# A minibinder on the loops and helices of a Nocardia cupin

The surface this binder covers, on a cupin domain-containing protein from Nocardia, has two main parts. One is a loop rich in proline, histidine and tryptophan, and the other is a largely hydrophobic helical face. The 67-residue minibinder spans both.

Target sequence: MVLTMAKPGDMLVIPDTEFTLRFITTGAETDGQLLVTEWSAPVWSGPPPHWHTSMTESFHVLAGVMTFTLNGSTRPLRAGESVTVAPGEHHDFSNDGPDVLRWRQENRPALHHEQLFELFHTIMTREGISGAPQLGEAVRLFRYLDGGISRMSS

Starting binder sequence: MKVTLEDVEYFKNNNEPLDPDDPKGLLIYLLIMVFSFYKKDFPNPDEAIEEIEELFKKYFPDEFFDK

Computed backbone of the complex, before any changes:
Amino acid sequence: MVLTMAKPGDMLVIPDTEFTLRFITTGAETDGQLLVTEWSAPVWSGPPPHWHTSMTESFHVLAGVMTFTLNGSTRPLRAGESVTVAPGEHHDFSNDGPDVLRWRQENRPALHHEQLFELFHTIMTREGISGAPQLGEAVRLFRYLDGGISRMSS
Amino acid sequence: MKVTLEDVEYFKNNNEPLDPDDPKGLLIYLLIMVFSFYKKDFPNPDEAIEEIEELFKKYFPDEFFDK
């Protein structure tokens, strides 16, 4: 399998879902100092709670509502609102719906996130990992059968 | 380097950071991203980890793994 480097304007799509990722400013063109991406996501539980050692992360909501938890405090972020996460700050977010969530994300420095997102997309769209359905198809099935599998089973 | 499902769960349960500068930590970050779509229902997670690790090793240059 041949993996390609992201270029400005590239959009990565998980087929048959509302998940998209667009590279706006690549880490490569900023010598690793900044990565800017734009995302869309359906109703989705988001990443688990986590933190970063050396990276500042900013989220700027463009549409929908991002339910953002920062250091144990949860609040909704709506279009035009943003949050900046400093190194060491524990955070997670979700799209609790009902609309598609769109946001712009900045990673300072970029670290390996550009490569990570490309590889993530490759994994999410390739045919069957260990006999499982494609991960993009699995996301679509979770939404169809139970868009709240995490809502029903968590 | 070798990563297992137990390693991934250890990182999650022990509040480890998700942007370490080392190959093992970065692979765990990738796995956490991927598994967030499957939660507890991911089919064949040990085999999937092996396949994802193989892609990860091909994607990054060899000198990245010398750290």

However believable they look, the structures and binding effects described here are computed, not measured. Each design makes substitutions in the current lead, the best binder so far, and is compared with it.

## The helical face and the loop-to-loop contact

What does p.Phe64Trp, a larger ring in the binder's last helix, do? Predicted affinity stays about level, and the starting binder remains the current lead. Either ring rests against target His112, so the extra bulk finds no new partner.

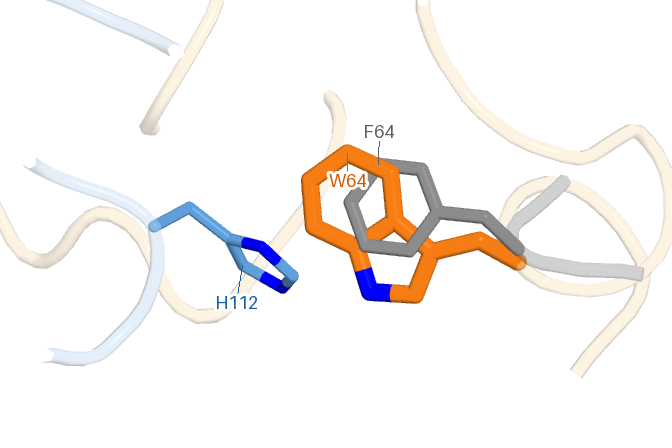
Close-up of p.Phe64Trp beside target His112, with the old side chain gray, the new one orange and the target's residues blue. Here and below, any dashes link polar atoms that lie close in one sampled model; the description keeps to bonds found in a majority of the models.

How does p.Pro20Leu fare, in the loop before the binder's second helix? The modelled interaction gets stronger, and this design becomes the current lead. Proline has no steady partner, whereas leucine lies against target His50 and His52 and forms a backbone hydrogen bond with target Trp51. Replacing proline frees a backbone NH, which plausibly helps the loops pair. The pose also shifts and binder Asn15 loses hydrogen bonds, so the effect may not be purely local.

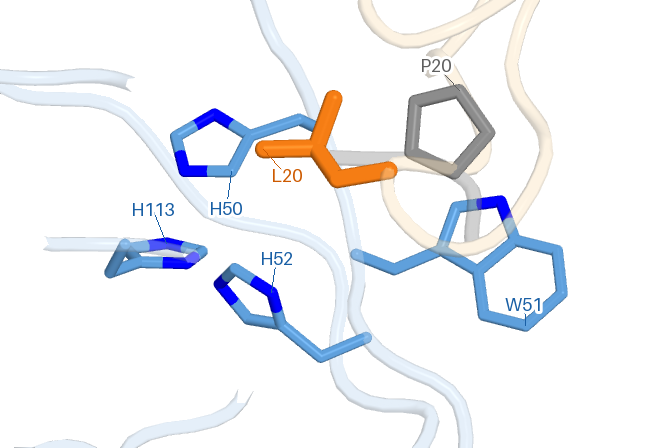
The p.Pro20Leu site with target His50, Trp51, His52 and His113, the old binder laid onto the new pose.

Next door, does the one extra carbon of p.Asp21Glu matter? Predicted affinity rises, and the substitution is carried forward. Aspartate engages only target Thr53. Glutamate hydrogen-bonds to the backbone of target Thr53, Ser54 and Met55 and to the Ser54 side chain, and also meets target His52 and Leu111. With the charge unchanged, reach is the likely explanation.

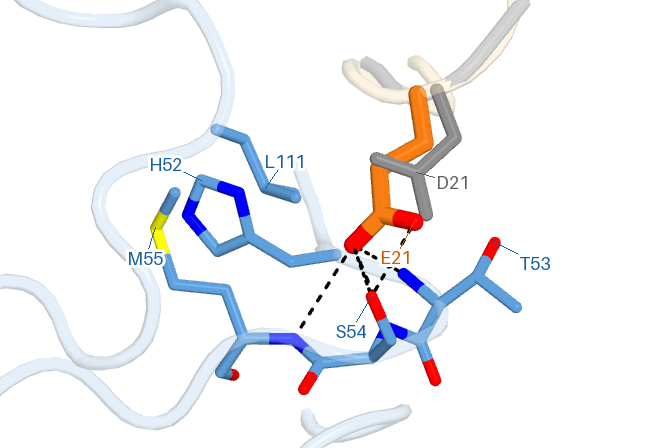
The p.Asp21Glu site among target His52, Thr53, Ser54, Met55 and Leu111.

What follows when p.Phe56Ile removes a ring from the binder's third helix? The design scores about even with the current lead and is set aside. Phenylalanine sits against target Leu119, which the shorter isoleucine only grazes, suggesting that close packing here is dispensable.

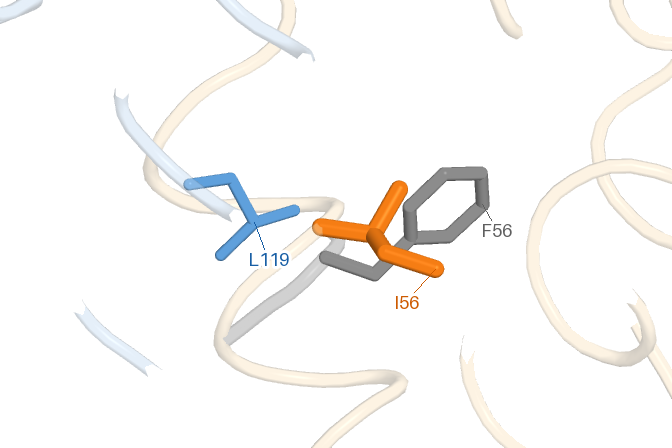
Close-up of p.Phe56Ile with target Leu119.

And if p.Lys39Gln removes a charge just past the second helix? The modelled interaction is essentially unchanged, so lysine stays. Glutamine trades a faint contact with target Gly148 for a firmer one with target Phe142, to no evident benefit.

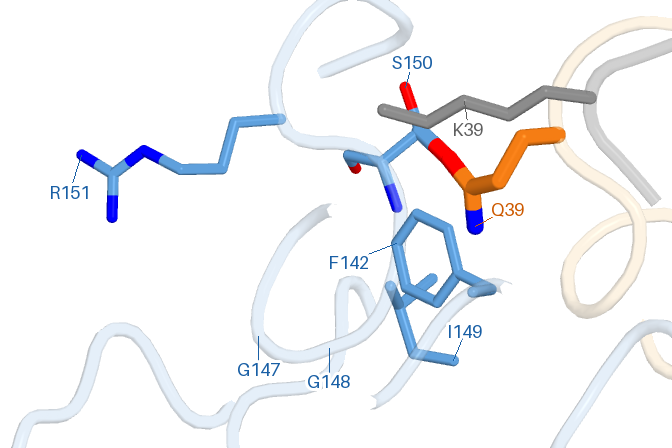
The p.Lys39Gln site near target Phe142 and the stretch from Gly147 to Arg151.

What about two loop substitutions together, p.Asp19Asn and p.Lys39Gly? This design is expected to be a stronger binder and becomes the current lead. Asn19 keeps aspartate's contact with target Trp51 and its hydrogen bond to target Thr53. Gly39 has no steady partner, but neighbouring binder Tyr38 gains a hydrogen bond to the backbone of target Leu135. Glycine may let the helix end adjust, or asparagine may ease repulsion from binder Glu21, but neither can be credited alone.

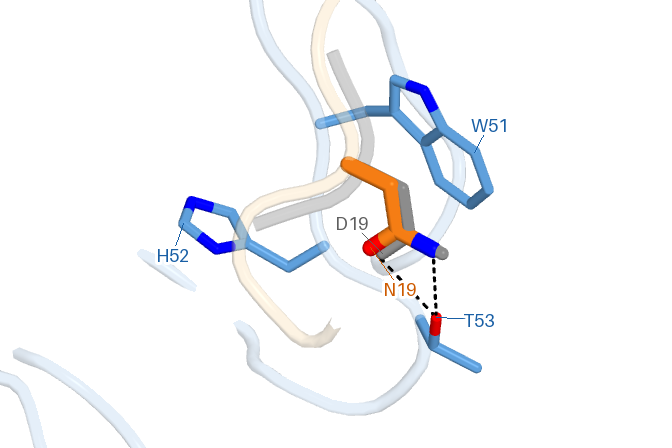
Close-up of p.Asp19Asn with target Trp51, His52 and Thr53.

## The hydrophobic centre and its rim

How does the binder take p.Met33Ser in its second helix, with p.Phe60Met in the loop after its third? Predicted affinity hardly moves, and neither is kept. Met33 lies among target Trp44, Pro47, Pro48 and Phe120, while serine only brushes the last two. Met60 preserves phenylalanine's contacts with target His112, Gln115 and Leu116. The contacts do not explain why the lost packing costs so little.

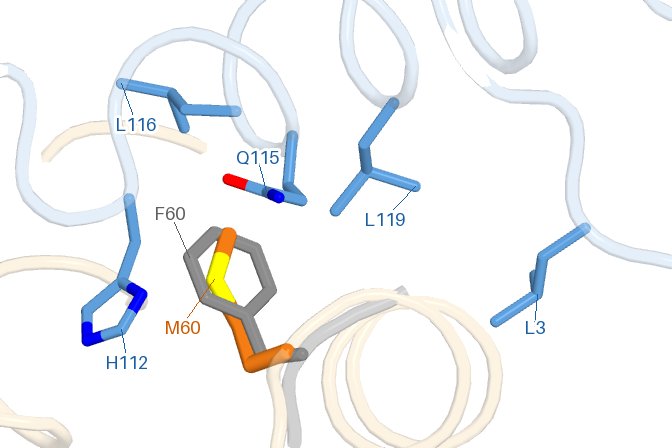
The p.Phe60Met site with target Leu3, His112, Gln115, Leu116 and Leu119.

What comes of pairing p.Ser36Thr in the second helix with p.Glu63Leu in the last? The design scores below the current lead and is dropped. Neither original residue has a steady target contact. Thr36 now skims target Ser45, Phe142 and Ile149, and Leu63 meets target His112. Meanwhile binder Pro61 loses that histidine and binder Tyr59 loses target Thr122, so new contacts may be displacing more useful ones.

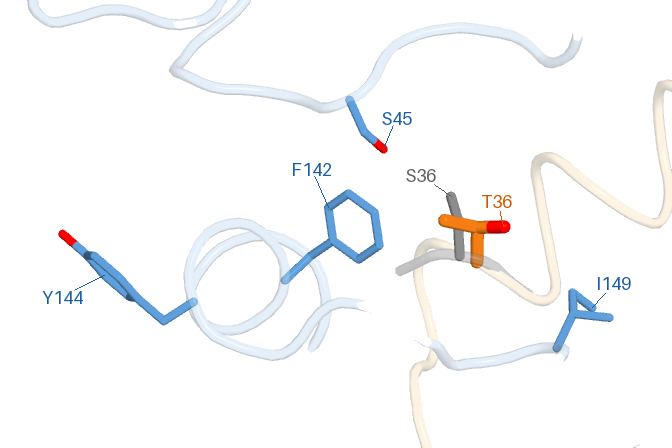
Close-up of p.Ser36Thr near target Ser45, Phe142, Tyr144 and Ile149.

Does it matter if p.Phe37Met swaps a ring for a flexible chain in the second helix? Modelled binding is much the same, and phenylalanine stays. Methionine keeps the contacts with target Phe19, Trp44, Phe120 and Met124 and adds target Leu135, though binder Tyr38 loses its hydrogen bond there. This pocket appears to accept either large hydrophobic side chain.

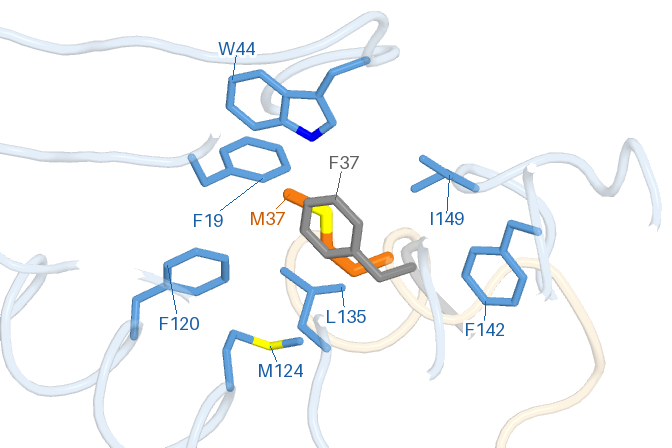
The p.Phe37Met site among target Phe19, Trp44, Phe120, Met124 and Leu135.

What does a charge reversal in the third helix, p.Glu53Lys, bring? Predicted affinity holds steady, and the current lead stands. Neither side chain contacts the target consistently, which probably explains the indifference to charge.

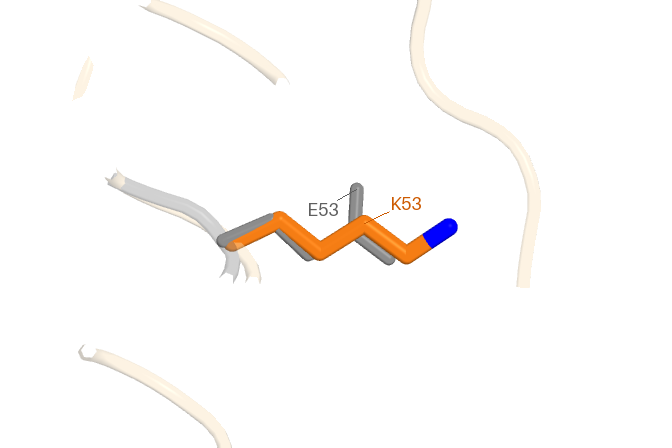
Close-up of p.Glu53Lys, with no target residue near enough to be drawn.

How does p.Glu63Leu behave on its own? The modelled interaction gets weaker, so glutamate stays. Leucine again reaches target His112, while binder Pro61 and Phe64 both lose it and binder Tyr59 leaves target Thr122. This substitution is enough to cause a decline, perhaps by competing for a histidine that is already covered.

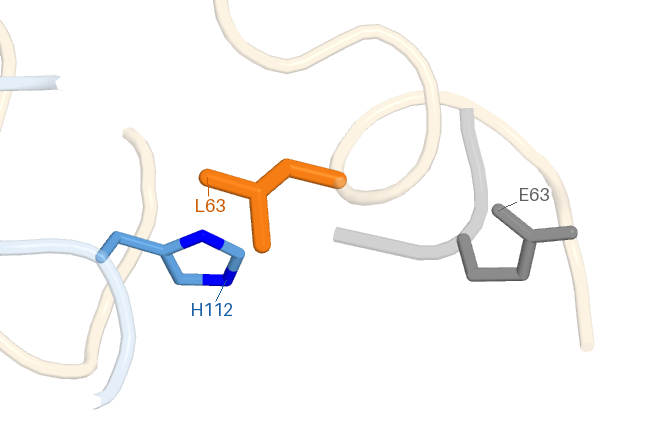
The p.Glu63Leu site with target His112, the old binder laid onto the new pose.

And p.Met33Ser by itself? It scores level with the current lead and is not adopted. Serine retains target Phe120 but gives up target Trp44, Pro47 and Pro48. A well-connected side chain, it seems, need not be an essential one.

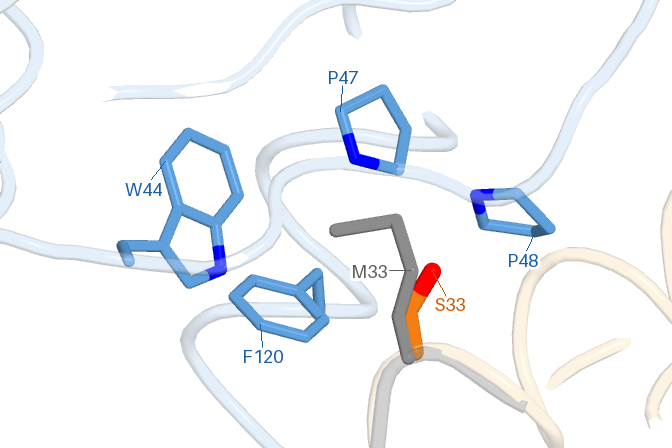
Close-up of p.Met33Ser with target Trp44, Pro47, Pro48 and Phe120.

## Along the binder's second and third helices

What happens when the third helix takes both p.Glu47Asp and p.Ile52Arg? Predicted affinity falls sharply, and both are discarded. Ile52 nestles against target Ile123 and Ile129, whereas arginine keeps only Ile123. Binder position 47 exchanges a glancing contact with target Ser130 for one with target Arg140. The pose shifts, and binder Tyr38 loses its hydrogen bond to target Leu135. A charge in a hydrophobic patch is a plausible cause, although the two substitutions are not tested separately.

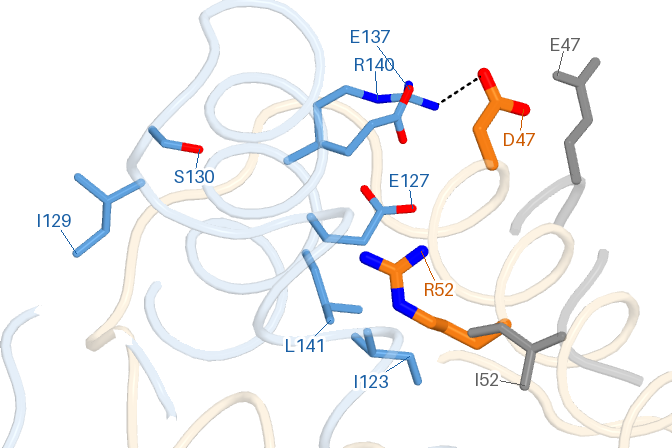
The p.Ile52Arg and p.Glu47Asp sites with target residues including Ile123, Ile129, Ser130 and Arg140.

Just beyond that helix, what does p.Phe60Met do alone? The modelled interaction is about as strong as before, and the current lead is retained. Methionine covers target His112, Gln115 and Leu116 as phenylalanine does, so an aromatic ring seems optional.

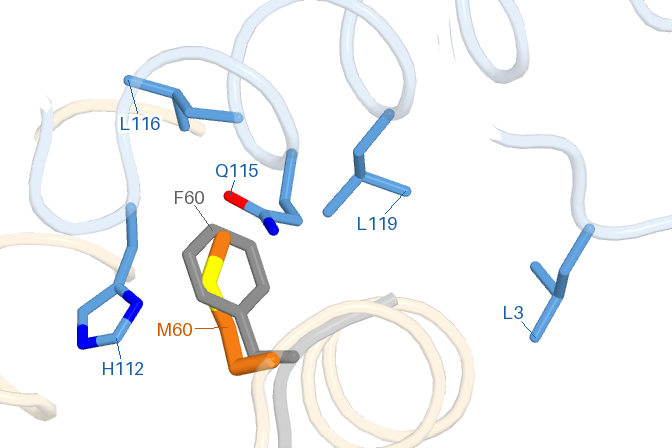
Close-up of p.Phe60Met beside target Leu3, His112, Gln115, Leu116 and Leu119.

Where do p.Asn15Met, in the loop before the second helix, and p.Tyr29Arg, within that helix, leave the design? It is expected to be a much weaker binder and goes no further. Tyr29 lies against target Pro47, Pro48 and His50, but arginine holds only Pro47. Met15 loses asparagine's light touch on target Pro49, and binder Asn19 loses its hydrogen bond to target Thr53. Aromatic rings stack well on prolines, so losing tyrosine may matter more, though the pair leaves that unresolved.

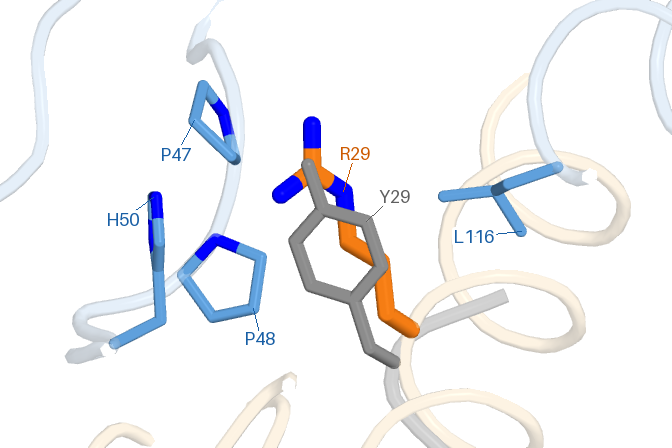
The p.Tyr29Arg site with target Pro47, Pro48, His50 and Leu116.

What is the effect of the added methyl group in p.Ser36Thr alone? Predicted affinity is practically unchanged, and serine stays. Threonine reaches target Ser150 where serine has no steady partner, but the contact appears to add little. This fits Leu63 being the liability in the earlier pair.

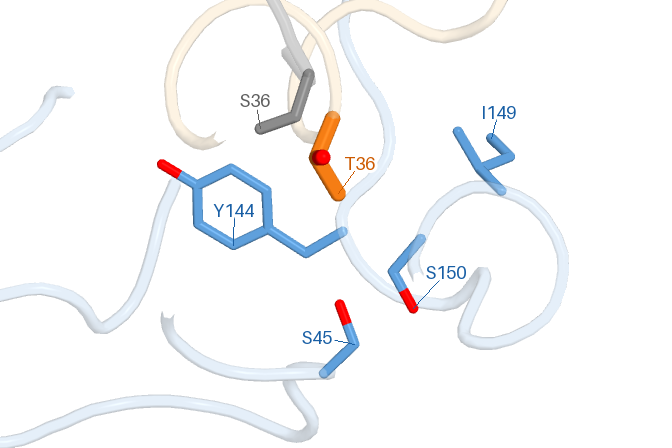
Close-up of p.Ser36Thr with target Ser45, Tyr144, Ile149 and Ser150.

## The interface as a whole

The best design carries p.Asp19Asn, p.Pro20Leu, p.Asp21Glu and p.Lys39Gly. It scores far above the start, and its interface is predicted with confidence.

Final binder sequence: MKVTLEDVEYFKNNNEPLNLEDPKGLLIYLLIMVFSFYGKDFPNPDEAIEEIEELFKKYFPDEFFDK

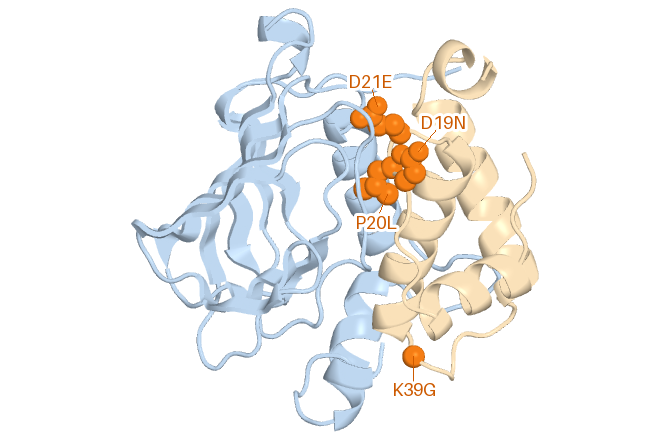
The whole final complex, with the target pale blue, the binder pale orange and the side chains that differ from the start as orange spheres.

What, then, does this target want? The predictions favor a binder loop that pairs backbone to backbone with target Trp51, with leucine rather than proline at position 20 and a glutamate at 21 to reach target Thr53 through Met55. They favor binder Asn19 and Gly39 as a pair.

Across the rest of the interface, they favor hydrophobic side chains on the binder: Tyr29 against the target's prolines, Ile52 against its isoleucines, and either phenylalanine or methionine at 37 and 60. Binder positions 33 and 56 tolerate smaller residues, while extra bulk at 36 or 64 brings no predicted gain. The changes to avoid are leucine at 63 and, on the less certain evidence of paired substitutions, arginine at 29 or 52.